A leucine on a β-strand of ribosome-binding factor A, from Candidatus Vogelbacteria, offers a nonpolar foothold in a site otherwise rich in polar and charged side chains. A 92-residue helical minibinder is modelled against this strand and the helices and loops around it. All structures and binding effects described here are computed, and none is measured.

Target sequence: MPDLHHHRLERSLTELVAKFINQEASTQSLVTVTRLKLSEDQYHADIYISVLPEAEERAALAFVKNHLSELRDYVKKQANFRSLPHFTVDLDYEEKARQMGS

Starting binder sequence: MLSEKEVAKELIKILSEFLEIISRDLRSEEGKEKAKQLIKRLEELEASSGNSYEVRMIRIFMANLAEEILNSGDEEGPKKNLQKAIKFLKSN

Backbone model:
Amino acid sequence: MPDLHHHRLERSLTELVAKFINQEASTQSLVTVTRLKLSEDQYHADIYISVLPEAEERAALAFVKNHLSELRDYVKKQANFRSLPHFTVDLDYEEKARQMGS
Amino acid sequence: MLSEKEVAKELIKILSEFLEIISRDLRSEEGKEKAKQLIKRLEELEASSGNSYEVRMIRIFMANLAEEILNSGDEEGPKKNLQKAIKFLKSN
């Protein structure tokens, strides 16, 4: 059976994470959350971002990594979660490969 | 086909129109339909620009802002983020 609750939670987390990043990120770059993968046990959520311009990718990634605890607090305040996943973040290399490798 | 300058100008136009929709009422049926048309314009621009990575990323960015407004009702954050994106495109 499809797990619609799992997918709905992934979408909700994606929206909250995107909102946090857009409020806090530098004016030097545009950062888009292109994918979030919530583990099956829901204890881990892998955030994938894409950044424009490409030259700002390292700075944007470092910013999000350095603010993961603040992100967790933000998500907790915005929704009534009792058990939040632990977040990680990386660049969305699959999206870049998909664009180039078609 | 389209130059980088032409693409940037069209992106700015589309995002500015989206900002106007948010300011009027994105949650109305008219606002939702106009937003869908802007997404379609971004898809067409993506194709006309040789499948530009930048256009695709802006399309996802705009879609995420639309979802945030429709699900939460908070328009102020999305408006500021959209203005940031427009400013970024104008300065680059």

That leucine is the target's Leu52. The binder's third helix runs past it and the strand residues Thr32 and Val33, reaching Glu95 at one end and Glu15 and Lys19 at the other. The fourth helix meets the target's Asn22, Thr27 and Leu30. Substitutions are always in the binder, and each variant is compared with the baseline, the best design so far.

## Variant 1: Y53R

Tyr53, in the binder's third helix, hydrogen-bonds to the target's Ser50 and packs against Leu52, Glu95, Lys96 and Gln99. With arginine in its place, predicted affinity is about the same. Arg53 forms salt bridges with the target's Glu95 and Glu57 and keeps the Gln99 contact. Charge pairing probably offsets the lost ring packing and hydrogen bond. The baseline keeps its tyrosine.

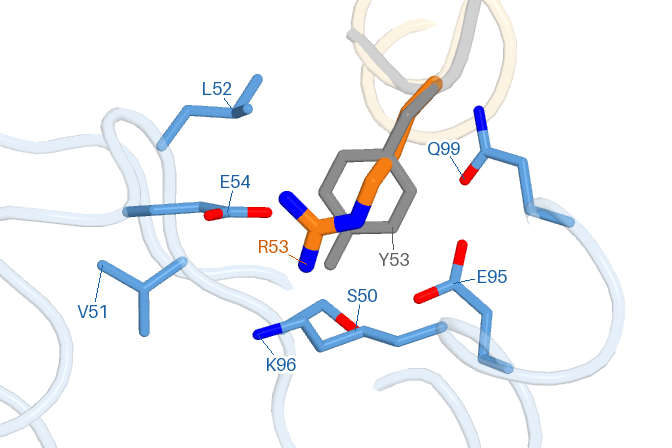
Y53R near the target's Ser50, Leu52, Glu95 and Gln99, with the old side chain in gray, the new one in orange and target residues in blue. In every panel, a dashed line is a polar contact in that particular model; the text follows the consensus of the predictions, so the two can differ.

## Variant 2: M57L

One turn along the helix, Met57 lies against the target's strand residues Thr32, Ser50 and Leu52. The leucine variant ranks higher and becomes the baseline. Leu57 still packs on Ser50 and Leu52, and makes a backbone hydrogen bond to Thr32. Leucine is just as nonpolar but less flexible, so it may settle onto the strands at a smaller entropic cost.

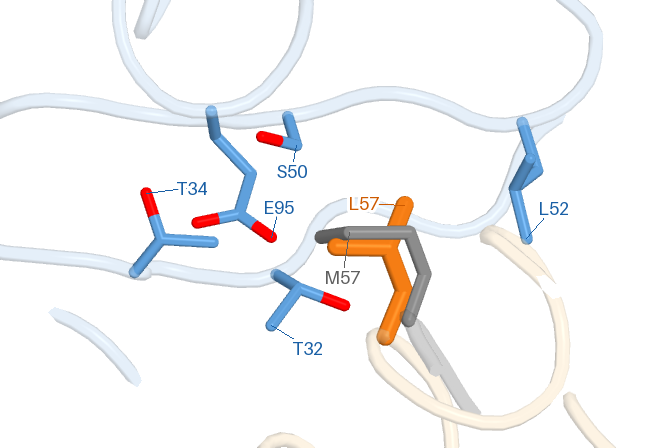
M57L beside the target's Thr32, Ser50 and Leu52.

## Variant 3: S23N and Y53R

Ser23, in the binder's first helix, has no lasting contact with the target, while Tyr53 rests on the target's Leu52, Glu95, Lys96 and Gln99. Predicted affinity rises, and both substitutions are carried forward.

Asn23 also stays clear of the target. Arg53 pairs with Glu95, and the binder's Leu57 now reaches that glutamate too. Since Y53R made no difference earlier, the gain could come from Asn23, from arginine's new neighbor Leu57, or from the combination.

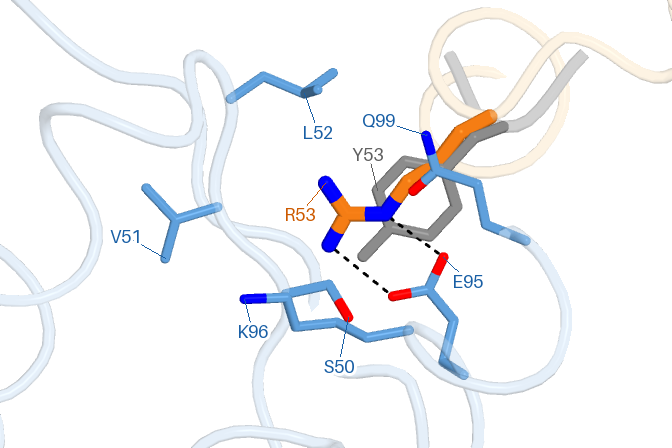
Y53R with the target's Leu52, Glu95, Lys96 and Gln99.

## Variant 4: L57Q

Leu57 packs on the target's Ser50, Leu52 and Glu95 and has its backbone hydrogen bond to Thr32. Glutamine here is predicted to be harmful, so leucine stays. Gln57 does hydrogen-bond to Thr32 and to the backbone of Leu30 and Ser50, but the binder's Arg53 loses its salt bridge. Added hydrogen bonds need not help: a buried amide must give up its water, a cost these bonds may not repay.

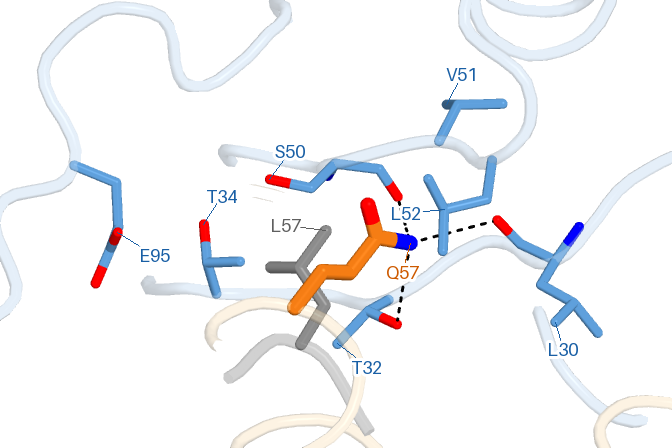
L57Q among the target's Leu30, Thr32, Ser50 and Leu52.

## Variant 5: I60S and K84T

Ile60, in the third helix, packs on the target's Thr32. Lys84, in the fourth, touches Thr27 and hydrogen-bonds to the target backbone at Asn22, Ala25 and Ser26. This variant ranks lower and is set aside.

Ser60 only grazes Thr32, and Thr84 touches the loop without making lysine's hydrogen bonds. The binder's Leu57 and Asn64 also lose their bonds to the strand. Both new side chains are probably too short, though their effects cannot be separated.

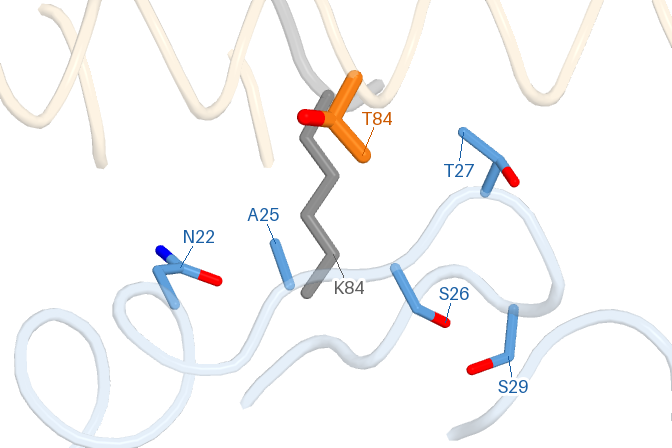
K84T beside the target's Asn22, Ala25, Ser26 and Thr27.

## Variant 6: E54L

Glu54, early in the binder's third helix, packs against the target's Leu52. With leucine there, the binder is predicted to bind more tightly, and this becomes the baseline. Leu54 has the same partner, and the adjacent Arg53 gains contact with the target's Lys96. The likely benefit is a better chemical match, since a hydrocarbon side chain can cover Leu52 without drawing a charge out of water.

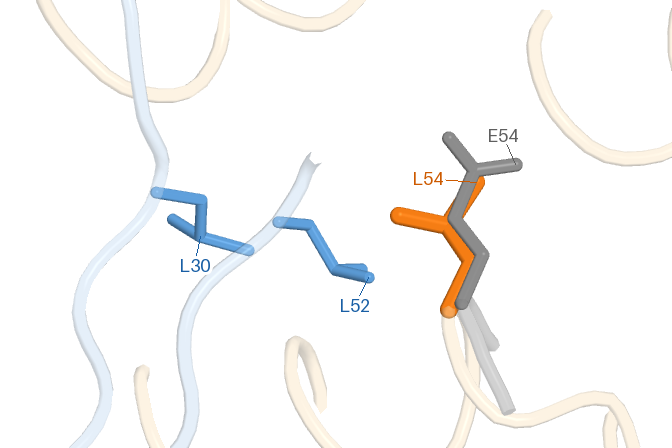
L54 replacing glutamate in E54L, next to the target's Leu30 and Leu52.

## Variant 7: L57E and A85V

Leu57 sits on the target's Thr32, Ser50, Leu52 and Glu95, whereas Ala85, in the fourth helix, only brushes Leu30. Predicted affinity falls sharply, and neither substitution is kept.

The variant has no reliably placed complex from which to read contacts. A carboxylate near Leu52 and the acidic Glu95 is a plausible cause, consistent with the glutamine result, but crowding by Val85 could also contribute.

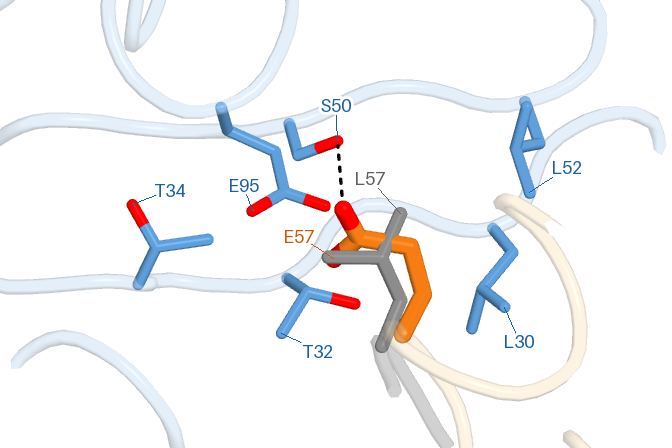
L57E with the target's Thr32, Ser50, Leu52 and Glu95.

## Variant 8: D74Y

Asp74, in the loop between the binder's third and fourth helices, forms a salt bridge with the target's Lys19. The tyrosine variant is predicted to bind more weakly, and aspartate remains. Tyr74 packs against the lysine but cannot balance its charge, which suggests that the ion pair is worth more than ring contact. Farther away, the binder's Leu57 loses its hydrogen bond to Thr32.

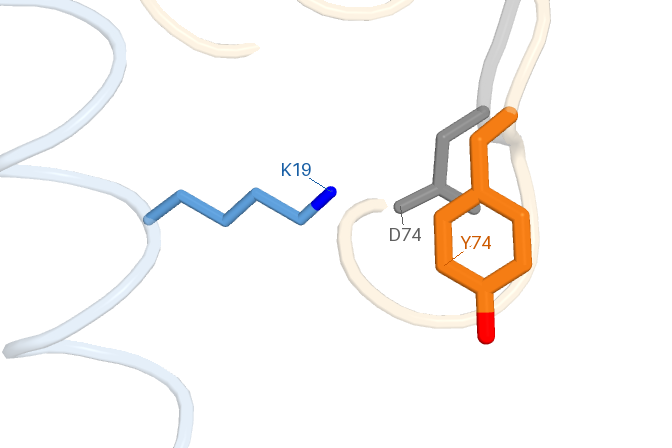
D74Y facing the target's Lys19.

## Variant 9: F61H

Phe61, midway along the third helix, spans the target's Asn22 and Leu30. Histidine lowers predicted affinity, leaving the baseline unchanged. His61 keeps Leu30 but no longer reaches Asn22, and the binder's Leu57 comes away from Thr32. The smaller, more polar ring probably fills this space between target helix and strand less well.

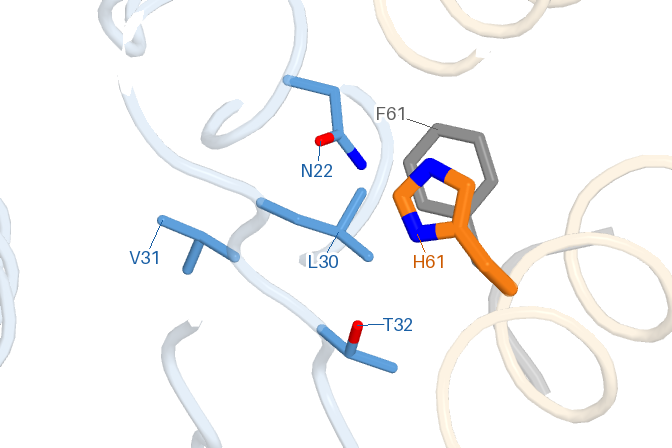
F61H near the target's Asn22, Leu30 and Thr32.

## Variant 10: N64K

Asn64, another turn along, packs on the target's Ala18 and hydrogen-bonds to the backbone of Val33. The lysine variant ranks much lower and is dropped. Lys64 makes only glancing contact with Thr14 and Val33, and the binder's Arg53, Leu57 and Ile60 also lose contacts. A short amide is well suited to meeting a strand's backbone, so it may hold the helix in register as a long, charged chain cannot.

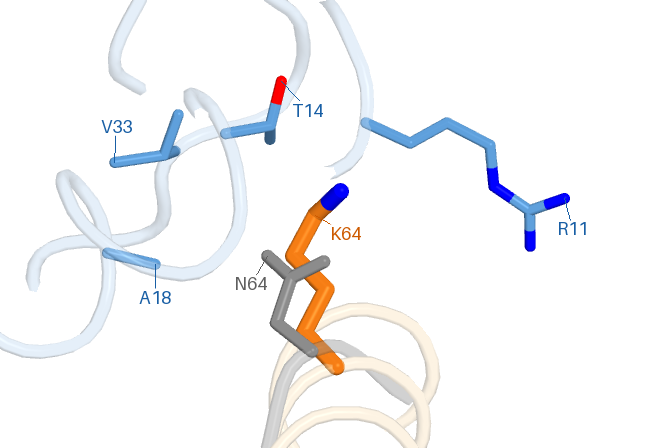
N64K with the target's Thr14, Ala18 and Val33.

## Variant 11: G77S and N81S

Both positions lie in the binder's fourth helix. Gly77 scarcely touches the target's Gln23, while Asn81 packs on Asn22 and Gln23 and hydrogen-bonds to the backbone of the latter. Together the serines are predicted to be helpful, and both enter the baseline.

Ser77 lies just within reach of Lys19 and Gln23, and Ser81 keeps only Asn22, so the contacts do not explain the gain. Replacing glycine may steady the helix, or the smaller residue at 81 may ease the fit.

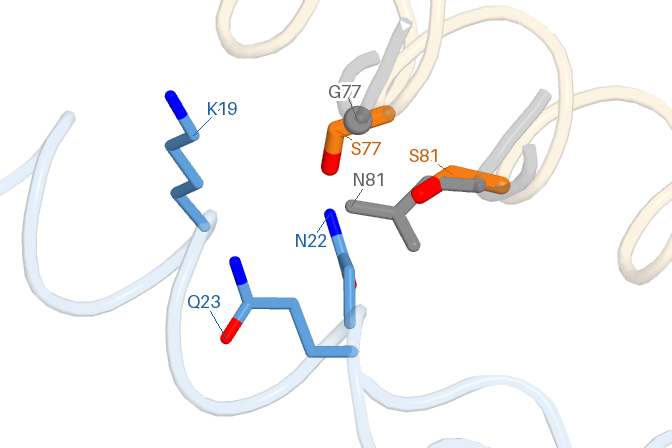
G77S and N81S opposite the target's Lys19, Asn22 and Gln23.

## Variant 12: E67W and E68Y

Late in the third helix, Glu67 lightly touches the target's Arg11 and Glu15, and Glu68 forms a salt bridge with Lys19. Predicted affinity is far lower with the aromatic pair, which is discarded. No dependable binding arrangement emerges. The substitutions remove an ion pair and put bulky rings against a charged helix, and either effect could be responsible.

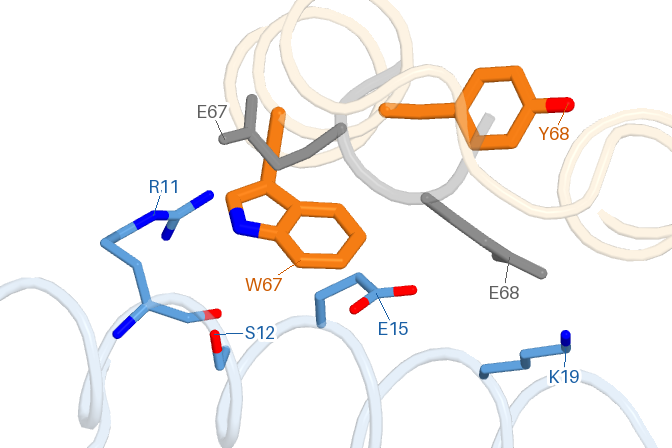
E67W and E68Y laid onto the baseline's pose, near the target's Arg11, Glu15 and Lys19.

## Variant 13: S52G and L54Y

The binder's Ser52, at the start of the third helix, grazes the target's Gln99, and its Leu54 packs on the target's Leu52. This variant is predicted to bind much more weakly, so the baseline stands.

Gly52 has no lasting target contact. Tyr54 still meets Leu52, but the binder's Arg56, Ile60 and Lys87 lose contacts with Glu95, Thr34 and Thr27, respectively. Glycine may loosen the helix, or the larger ring may shift the binder.

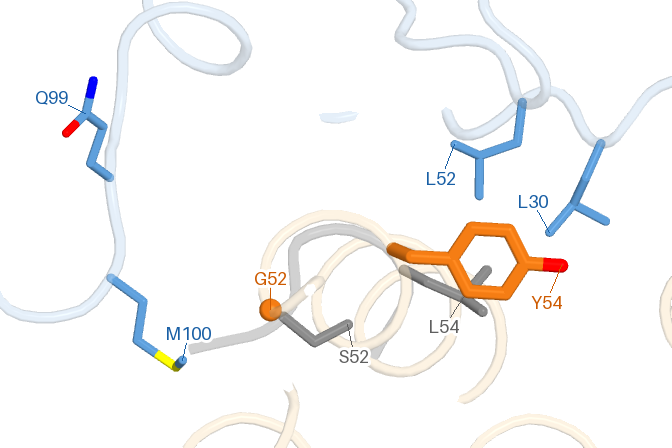
S52G and L54Y near the target's Leu30, Leu52 and Gln99.

## Variant 14: E68Y

Here tyrosine alone replaces Glu68, which both packs against and pairs with the target's Lys19. Predicted affinity drops steeply, and glutamate is retained. Again the complex cannot be modelled with confidence. E68Y is therefore enough to cause a loss like that of variant 12, leaving the effect of Trp67 unknown. As at position 74, Lys19 appears to favor an acidic partner over a ring.

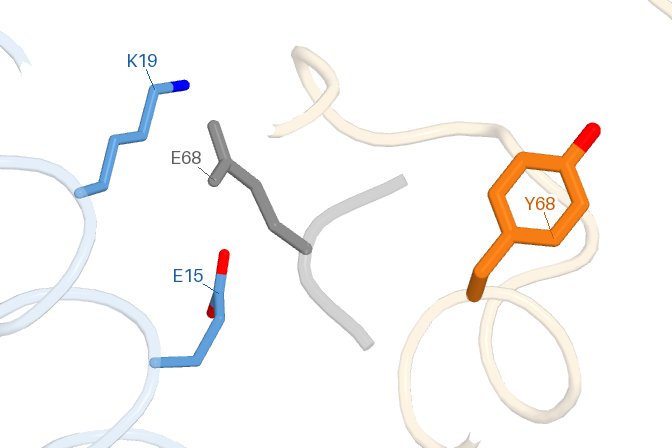
E68Y laid onto the baseline's pose, beside the target's Glu15 and Lys19.

## Variant 15: S52P, E67A and N71D

All three residues lie at the fringe of the interface, in the third helix: Ser52 near the target's Gln99, Glu67 near Arg11 and Glu15, and Asn71 near Glu15. The variant ranks higher, and all three substitutions join the baseline.

The binder's Pro52 packs on the target's Met100, and proline is often well accommodated at the start of a helix. Ala67 packs on Glu15 without glutamate's negative charge. Asp71, however, brings a like charge close to that same residue, so the overall gain need not mean that each substitution helps.

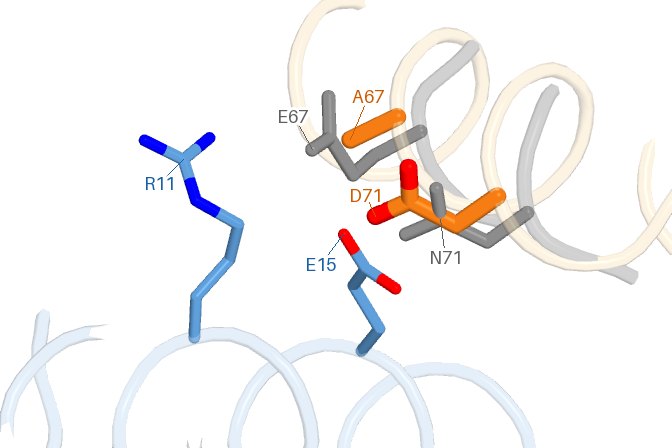
E67A and N71D by the target's Arg11 and Glu15.

## Variant 16: N64Q, D74F and F88M

Asn64 bonds to the backbone of the target's Val33, and Asp74 pairs with Lys19. Phe88, in the fourth helix, covers the target's Gln28, Ser29, Leu30, Leu52 and Pro53. The combination is predicted to be very harmful and is not adopted.

Its placement on the target is too uncertain to interpret. A longer amide, a lost charge and the removal of a broadly packed ring could each matter, and the results for N64K and D74Y caution against blaming Met88 alone.

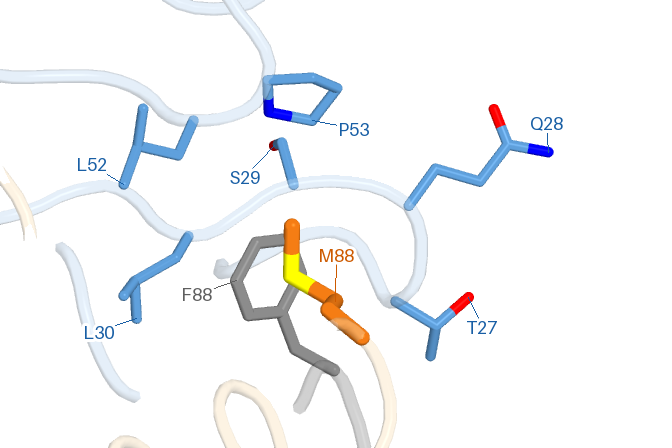
F88M among the target's Gln28, Ser29, Leu30, Leu52 and Pro53.

## Variant 17: S77Y

Ser77 makes only faint contact with the target's Lys19 and Gln23. With tyrosine, predicted affinity is lower, so serine stays. Tyr77 packs on both residues, but the binder's Phe61 loses Asn22. The ring may gain contact at the edge by displacing packing nearer the center.

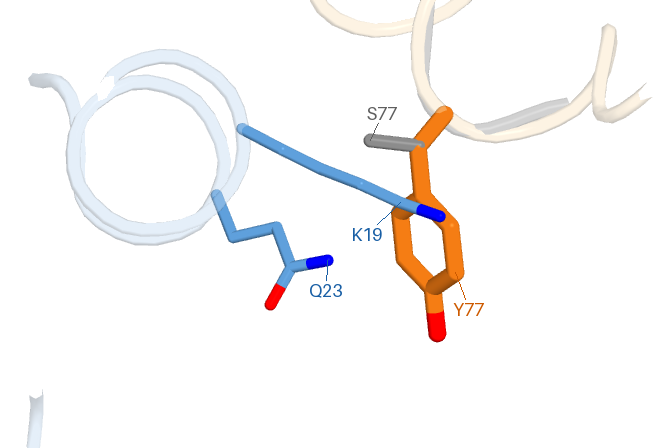
S77Y beside the target's Lys19 and Gln23.

## What the target wants

The best design is variant 15, which ranks far higher than the starting binder and has a confidently modelled interface. It carries S23N, S52P, Y53R, E54L, M57L, E67A, N71D, G77S and N81S.

Final binder sequence: MLSEKEVAKELIKILSEFLEIINRDLRSEEGKEKAKQLIKRLEELEASSGNPRLVRLIRIFMANLAAEILDSGDEESPKKSLQKAIKFLKSN

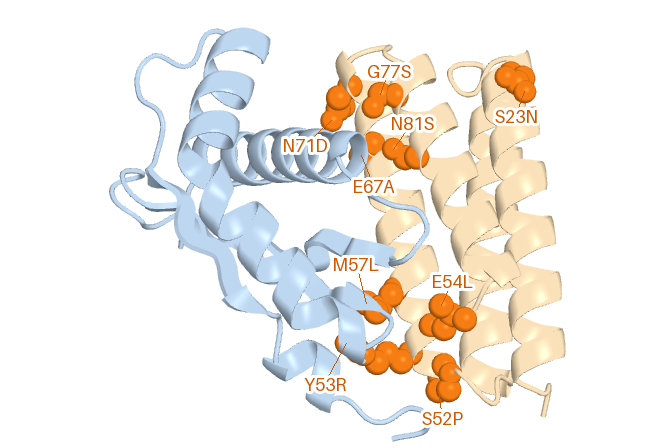
The whole final complex, with the target in pale blue, the binder in pale orange and side chains that differ from the start as orange spheres.

The predictions favor nonpolar cover for the target's strands: leucines at binder positions 54 and 57 against Leu52, and phenylalanine at 61 over Leu30. Ile60 and Phe88 extend this surface, although each is replaced only alongside other substitutions.

Around that core, the predictions favor well-matched polar groups. The binder's Asn64 meets the backbone of Val33, and acidic residues at 68 and 74 pair with Lys19. The best design also uses Arg53 and Arg56 against the target's Glu95, and Lys84 against the backbone around Asn22 to Ala25, though no variant shows a separate benefit for these. Small residues suit binder positions 67, 77 and 81, on evidence that comes mostly from combined substitutions.

The changes to avoid, by these predictions, are polar side chains at binder positions 57 and 61, lysine at 64, and aromatic rings in place of the acids or the small serine that face the target's Lys19.